A nanobody against a LuxR-type helix-turn-helix domain

The surface this nanobody covered was mostly helical, bordered by loops near the two ends of the target chain. The target was an HTH luxR-type domain-containing protein from Actinomycetes, possibly just one domain of it.

Target sequence: MAESLSPREAEALSLVARGLTNAEIGRSLFIGETTVKTHLLRVFGKLGVSDRTAAVTTAMDRGLLNR

Starting nanobody: EVQLQASGGGLVQAGGSLRLSCAASGRTSRLSVMAWFRQAPGKEREFVTAIFLRSGSTSYTDSVKGRFTISRDNAKNTVYLEMNSLKPEDTAVYYCATGDRDSPYGLLDEKSYNYWGQGTQVTVSS

Backbone model:
Amino acid sequence: MAESLSPREAEALSLVARGLTNAEIGRSLFIGETTVKTHLLRVFGKLGVSDRTAAVTTAMDRGLLNR
Amino acid sequence: EVQLQASGGGLVQAGGSLRLSCAASGRTSRLSVMAWFRQAPGKEREFVTAIFLRSGSTSYTDSVKGRFTISRDNAKNTVYLEMNSLKPEDTAVYYCATGDRDSPYGLLDEKSYNYWGQGTQVTVSS
Repeated sequence: MAESLSPREAEALSLVARGLTNAEIGRSLFIGETTVKTHLLRVFGKLGVSDRTAAVTTAMDRGLLNR
Repeated sequence: EVQLQASGGGLVQAGGSLRLSCAASGRTSRLSVMAWFRQAPGKEREFVTAIFLRSGSTSYTDSVKGRFTISRDNAKNTVYLEMNSLKPEDTAVYYCATGDRDSPYGLLDEKSYNYWGQGTQVTVSS
């Protein structure tokens, strides 16, 4: 069973789904761009995917995010 | 330093509707996820739904999809839970929760949330 996303990881991914860059996500969440990258790498590992598009698609397919 | 006030509970017949509110006060600028949990008598507290305050995206547990709708009013720092087609199985104390910290636990885990409201009782009779 894949690990579930934490609230911060899911929040970051929800902003990816809205089209924000890592820099924009960092500004929105009051964290550095490097921290955003770390969150997203953890998301990719937890979801078993290798890129941002796959991460968003997978999270929506699993019901972790809805529009 | 964040306070949550949940309200809107009550007694309703099966098939009825209720609207819960959760108002946040204090240092709300760093809040990210507002979630509703519920605890029925003799059961563990369980995740119901969440809204991501920056994106507006939502998540729902399967048993409430299509019946419950979470929404937000960022100007009032308040989220709402519209509960329709209520069933006796929905009887529980409903808690709102939020957090402003990184968590090693998942979105559905109550341990991920460090600010909690007092809870509001929802009772659905047949």

Residues are numbered sequentially along each chain, not by an antibody scheme. Every structure and binding change here was predicted by computation, and none was observed in an experiment. Each design was built on the best one so far, which I will call the template.

At the start, the nanobody's CDR1 lay against target E11 and F30. CDR2 covered the helix from target A10 to R18 and reached the tail at L64 to N66, while CDR3 met target L5, P7 and R8.

We begin with Y113F, for which predicted affinity fell sharply. The CDR3 tyrosine had rested against target P7, and with phenylalanine the complex had no reliable pose. Only a hydroxyl had been removed, so it may have mattered for the loop's shape, but the contacts did not show how. The template stayed as it was.

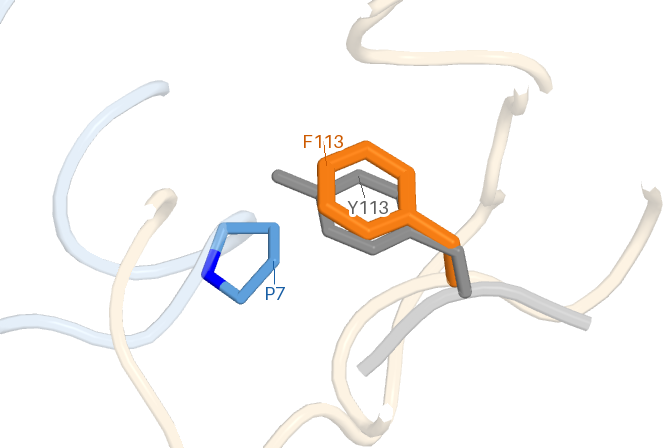
Y113F overlaid on the template's pose near target P7, with the old side chain gray, the new one orange and target residues blue, as in all the close-ups. In every panel, a dashed line is a polar contact in that particular model; the description keeps to bonds found in a majority of the models.

Swapped into the template, S57G+S103L was predicted to impair binding severely. S57 in CDR2 had only brushed target S14, L65 and N66, and S103 in CDR3 had grazed target S6 and P7. With both replaced, no convincing pose emerged. Glycine may have loosened CDR2, or leucine crowded CDR3, but the two could not be separated, and neither was kept.

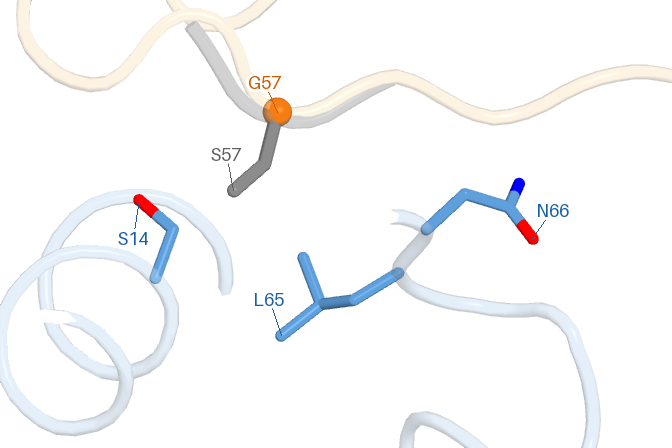
S57G overlaid on the template's pose, with target S14, L65 and N66.

Next came L107F, and the predicted call was stronger binding. The CDR3 leucine had packed against target P7 and made a backbone-to-backbone hydrogen bond with target L5. Phenylalanine kept both and also packed against L5 and A10. The broader ring probably covered more of this nonpolar patch without disturbing the backbone. This design became the template.

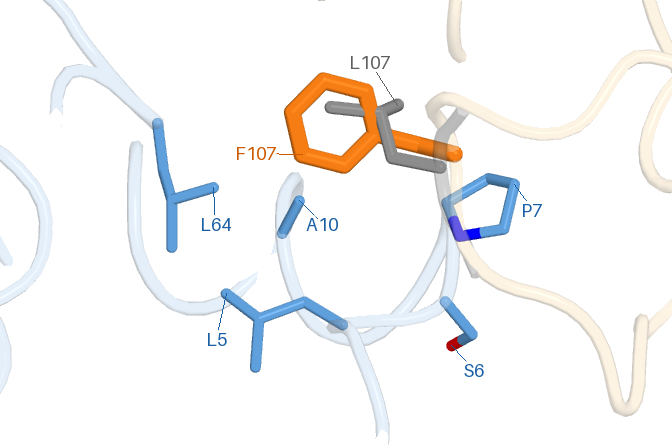
L107F among target L5, S6, P7, A10 and L64.

For R101Y, predicted affinity went down. The CDR3 arginine had skimmed target R8, and tyrosine only skimmed P7 and R8. Meanwhile, nanobody S32 lost its packing against target E11. The ring seems to have gained little while unsettling a contact elsewhere, and it was dropped.

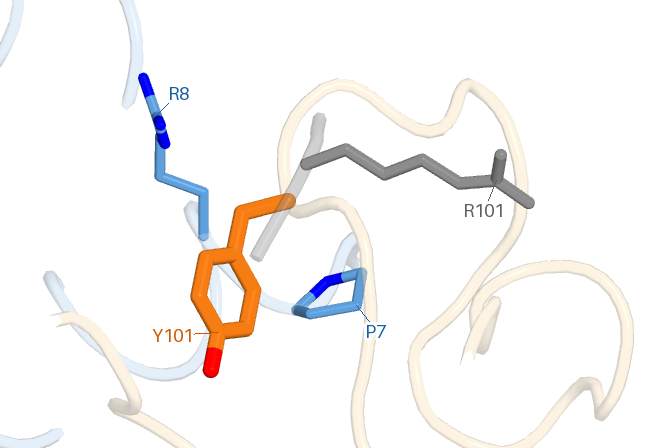
R101Y beside target P7 and R8.

Introduced together, F52N+Y105W weakened modelled binding greatly. F52 in CDR2 had lain against target A10, E11 and L65, whereas Y105 in CDR3 had only light contact with target L5, S6 and P7. The new design could not be placed with confidence. Trading a well-packed ring for a small polar amide was the likelier cause, although the bulky tryptophan could have contributed. The template was unchanged.

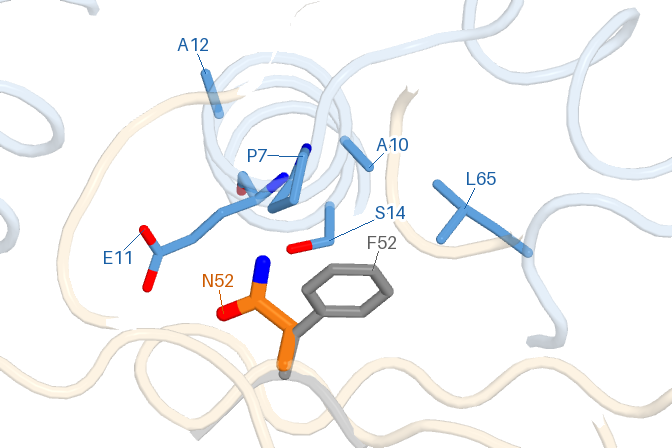
F52N overlaid on the template's pose, with target residues including A10, E11 and L65.

With S29R+L108M, the prediction was for better binding. Position 29 in CDR1 just grazed target F30 as either serine or arginine, and position 108 in CDR3 had no persistent target contact as either leucine or methionine. The contacts therefore did not explain the gain, and neither replacement could be credited alone. Both joined L107F in the template.

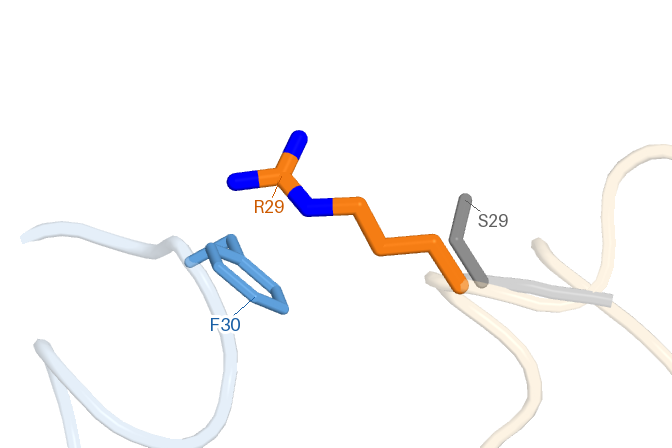
S29R next to target F30.

Predicted affinity for R29I+S57F went up. Isoleucine packed against target F30, which arginine had hardly reached. In CDR2, S57 had been hydrogen-bonded to target R18 in this template. Phenylalanine gave up that bond and settled among target S14, A17, R18, M60, L65, N66 and R67, between the helix and the tail. Nanobody R54 also gained packing against target S28.

Both replacements brought a hydrophobic side chain to a surface offering nonpolar contact. The ring's new contacts were the more extensive, but the gain belonged to the pair. The template now carried I29, F57, F107 and M108.

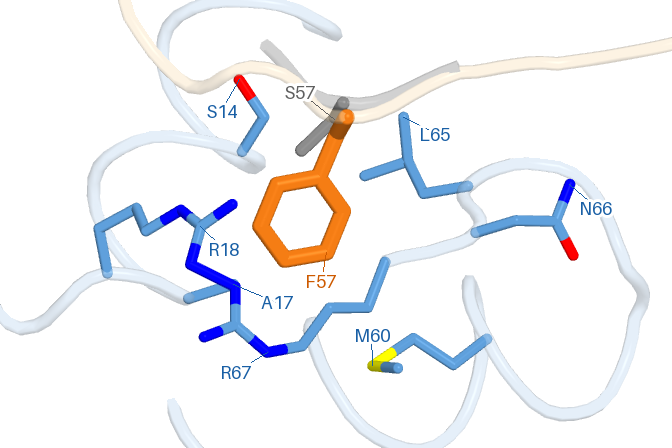
S57F among target S14, A17, R18, M60, L65, N66 and R67.

Placed in that template, Y113L was predicted to damage binding badly. The tyrosine by then made only glancing contact with target P7, yet leucine left no dependable pose. Since phenylalanine had done the same, neither a ring nor hydrophobicity seemed sufficient here. Tyrosine may have supported the conformation of CDR3, and it was retained.

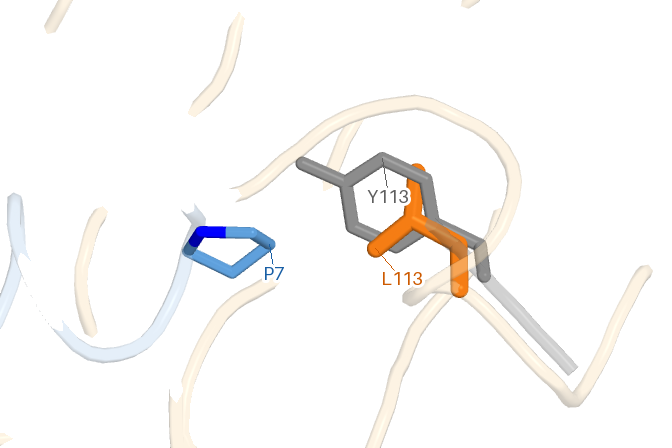
Y113L overlaid on the template's pose near target P7.

We then come to Y105N, where the predicted call was essentially no change. Tyrosine and asparagine both sat at the fringe of target L5, S6 and P7, so the ring apparently contributed little. This fitted the suspicion that F52N had been the trouble in F52N+Y105W, though asparagine could not tell us whether tryptophan would fit. The template kept Y105.

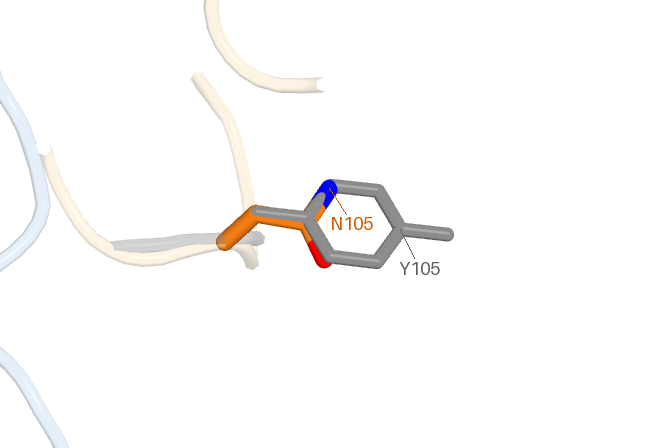
Y105N, with no target residue close enough to be drawn.

For D100S, predicted affinity was about flat. The CDR3 aspartate had been in faint contact with target R8, and serine had no lasting contact with the target. Nanobody R54 also lost its packing against target S28. Despite the opposite charges, the aspartate had formed no salt bridge with R8, which may be why it was dispensable. The replacement was not carried forward.

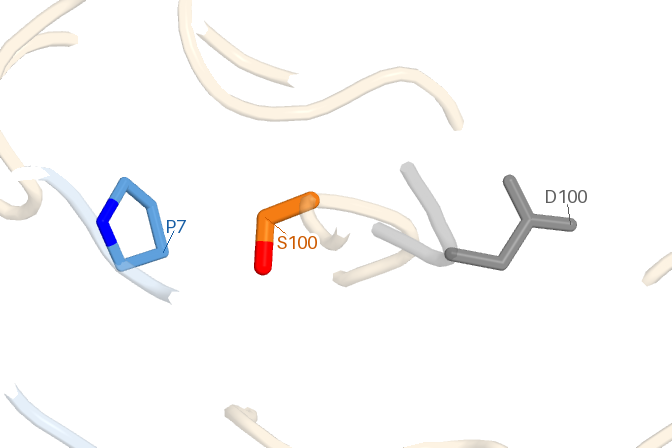
D100S near target P7, with the old binder overlaid on the new pose.

Built into the template, F52Y+F107V reduced computed binding by a large margin. The pose shifted. Y52 hydrogen-bonded to the backbone of target L5 and packed against P7 and A10, leaving behind the contacts F52 had made with E11 and L65. V107 made a backbone hydrogen bond to target S4, but lost the backbone pairing with L5 and the packing on L5, P7 and A10.

The effects spread across the interface. Nanobody R30 lost its packing on target F30, S32 its hydrogen bond to target E11, and R54 its hydrogen bond to the backbone of target S28. Nanobody R101 now packed against target R8 and E11, putting two positive charges close together. Perhaps the smaller valine vacated space that the tyrosine moved into, though neither was tested alone. Both phenylalanines stayed.

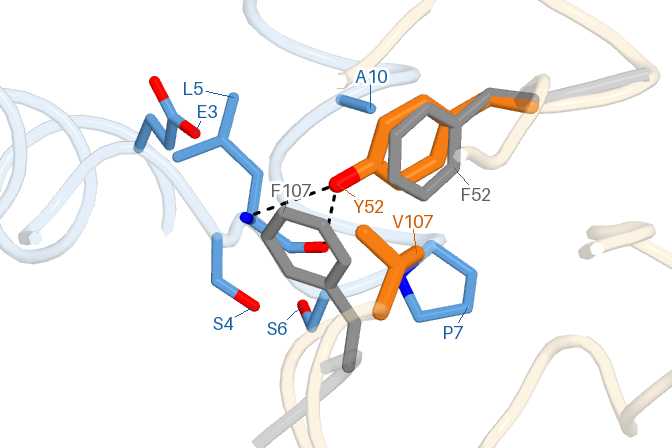
F52Y+F107V with target E3 to P7 and A10, the old binder overlaid on the new pose.

Turning to S55T+F107P, the prediction was much weaker binding. S55 in CDR2 had hydrogen-bonded to target S14, packed against S14 and L15, and bonded through its backbone to R18. F107 had supplied its ring and its backbone pairing with target L5. No trustworthy pose remained. Threonine's extra methyl may have crowded a snug site, while proline lacks both the aromatic ring and a backbone NH. Either could have been responsible, and the pair was discarded.

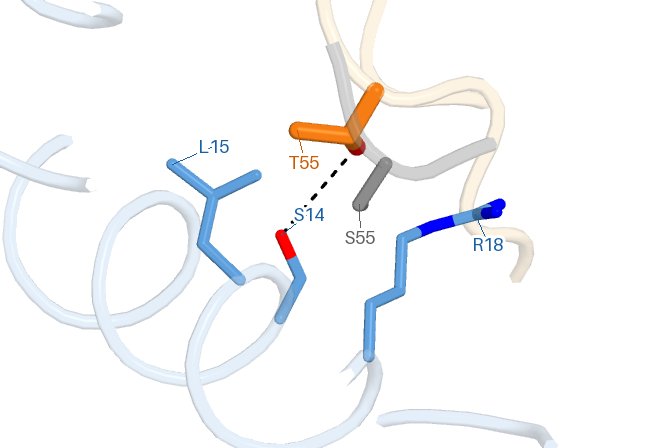
S55T beside target S14, L15 and R18.

With G56W, predicted affinity held roughly level. Even this large ring in CDR2 only brushed target R18, as glycine had, suggesting that it faced mostly solvent. Elsewhere, nanobody V33 gained packing on target P7 and R54 gained a salt bridge with target E11, without a clear net benefit. The template kept its glycine.

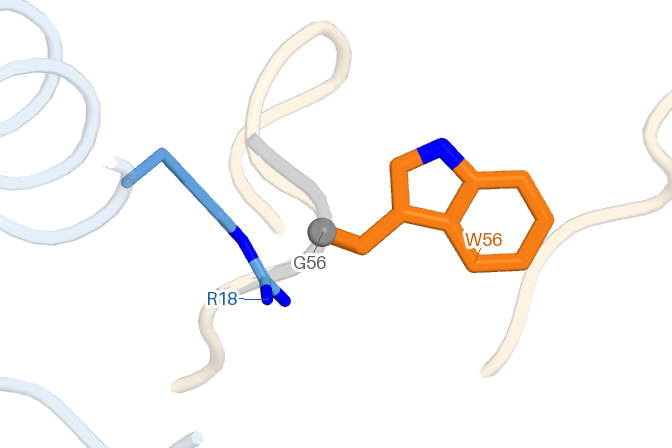
G56W next to target R18.

On its own, F107H was predicted to cut binding drastically. Phenylalanine had covered target L5, P7 and A10, and with histidine the nanobody found no reliable placement. Histidine is aromatic too, but smaller and more polar. Since leucine had been workable and phenylalanine better, this site appeared to need ample hydrophobic surface. F107 remained.

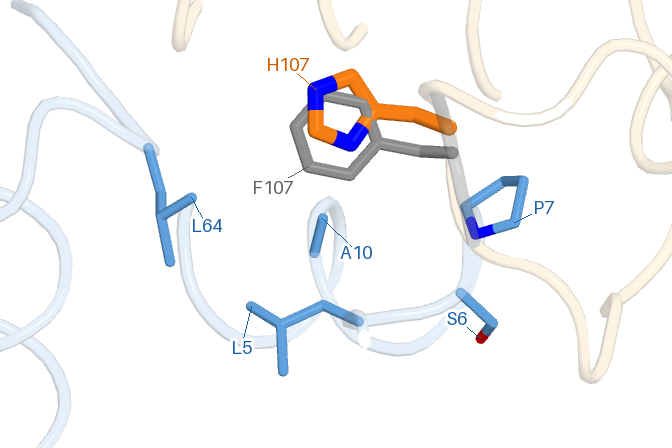
F107H overlaid on the template's pose, with target L5, S6, P7, A10 and L64.

For R101L+S103T, the predicted call was little difference in binding. Position 101 still grazed target R8, and position 103 still grazed target S6 and P7. The salt bridge between nanobody D102 and target R8 disappeared, so it was either a modest contributor or its loss was offset, perhaps by removing the positive charge at 101. The template stood.

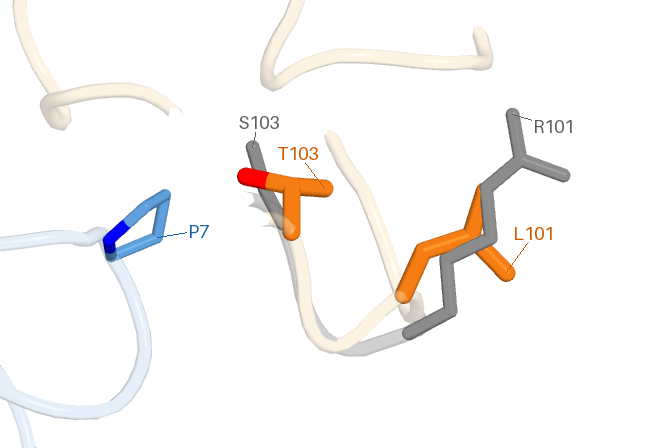
R101L+S103T near target P7.

Predicted affinity for S55R+G56P dropped steeply. Serine had fitted against target S14, L15 and R18, with glycine lightly touching R18, and the new design had no credible pose. Arginine would bring bulk and positive charge close to R18, while proline would restrict the CDR2 backbone. The tolerance of tryptophan at 56 did not clear proline, so the cause remained shared or unknown. Neither was adopted.

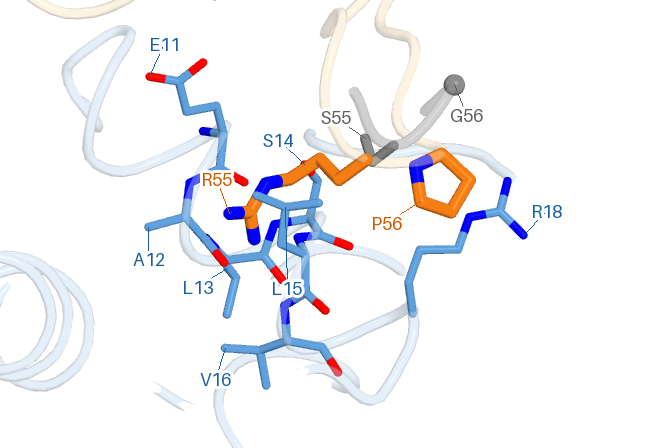
S55R+G56P overlaid on the template's pose, with target E11 to V16 and R18.

The best design overall was therefore the one produced by R29I+S57F. Relative to the start it carried S29I+S57F+L107F+L108M, and it was predicted to bind far better, with a confidently modelled interface.

Final nanobody: EVQLQASGGGLVQAGGSLRLSCAASGRTIRLSVMAWFRQAPGKEREFVTAIFLRSGFTSYTDSVKGRFTISRDNAKNTVYLEMNSLKPEDTAVYYCATGDRDSPYGFMDEKSYNYWGQGTQVTVSS

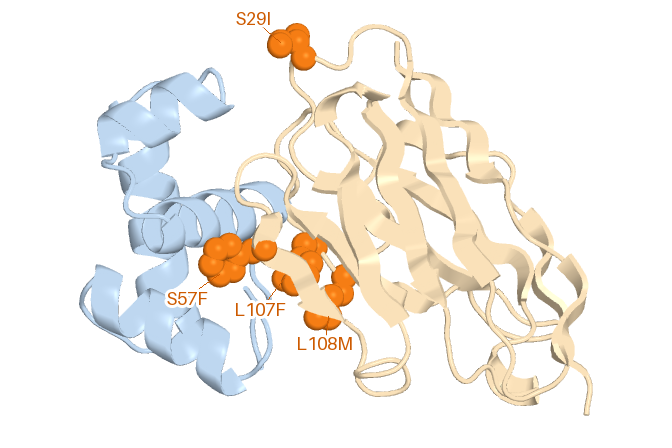
The whole final complex, with the target pale blue, the binder pale orange and the side chains that differ from the start as orange spheres.

So what did this target want? The predictions favored hydrophobic packing, with nanobody F107 over target L5, P7 and A10, and F52 against target A10, E11 and L65. They also favored the pairing of F57, between helix and tail, with I29 against target F30. M108 came along without a demonstrated role.

Around that packing, the best design kept a polar network. Nanobody S32 bonded to target E11, the small S55 to target S14 and R18, and R54 to the backbone of target S28. T58 and S59 held the tail at target N66 and L64, and the backbone of 107 paired with target L5.

The predictions argued against a polar ring at nanobody position 107, tyrosine at 101, and replacing Y113, however slight its contact looked. Designs that altered F52 or S55, or put valine or proline at 107, also fared very poorly, though always with a second replacement present. Positions 56, 100 and 105 each tolerated a replacement without reward. Overall, the predictions favored filling the target's nonpolar patches while preserving the serines and backbone hydrogen bonds around them.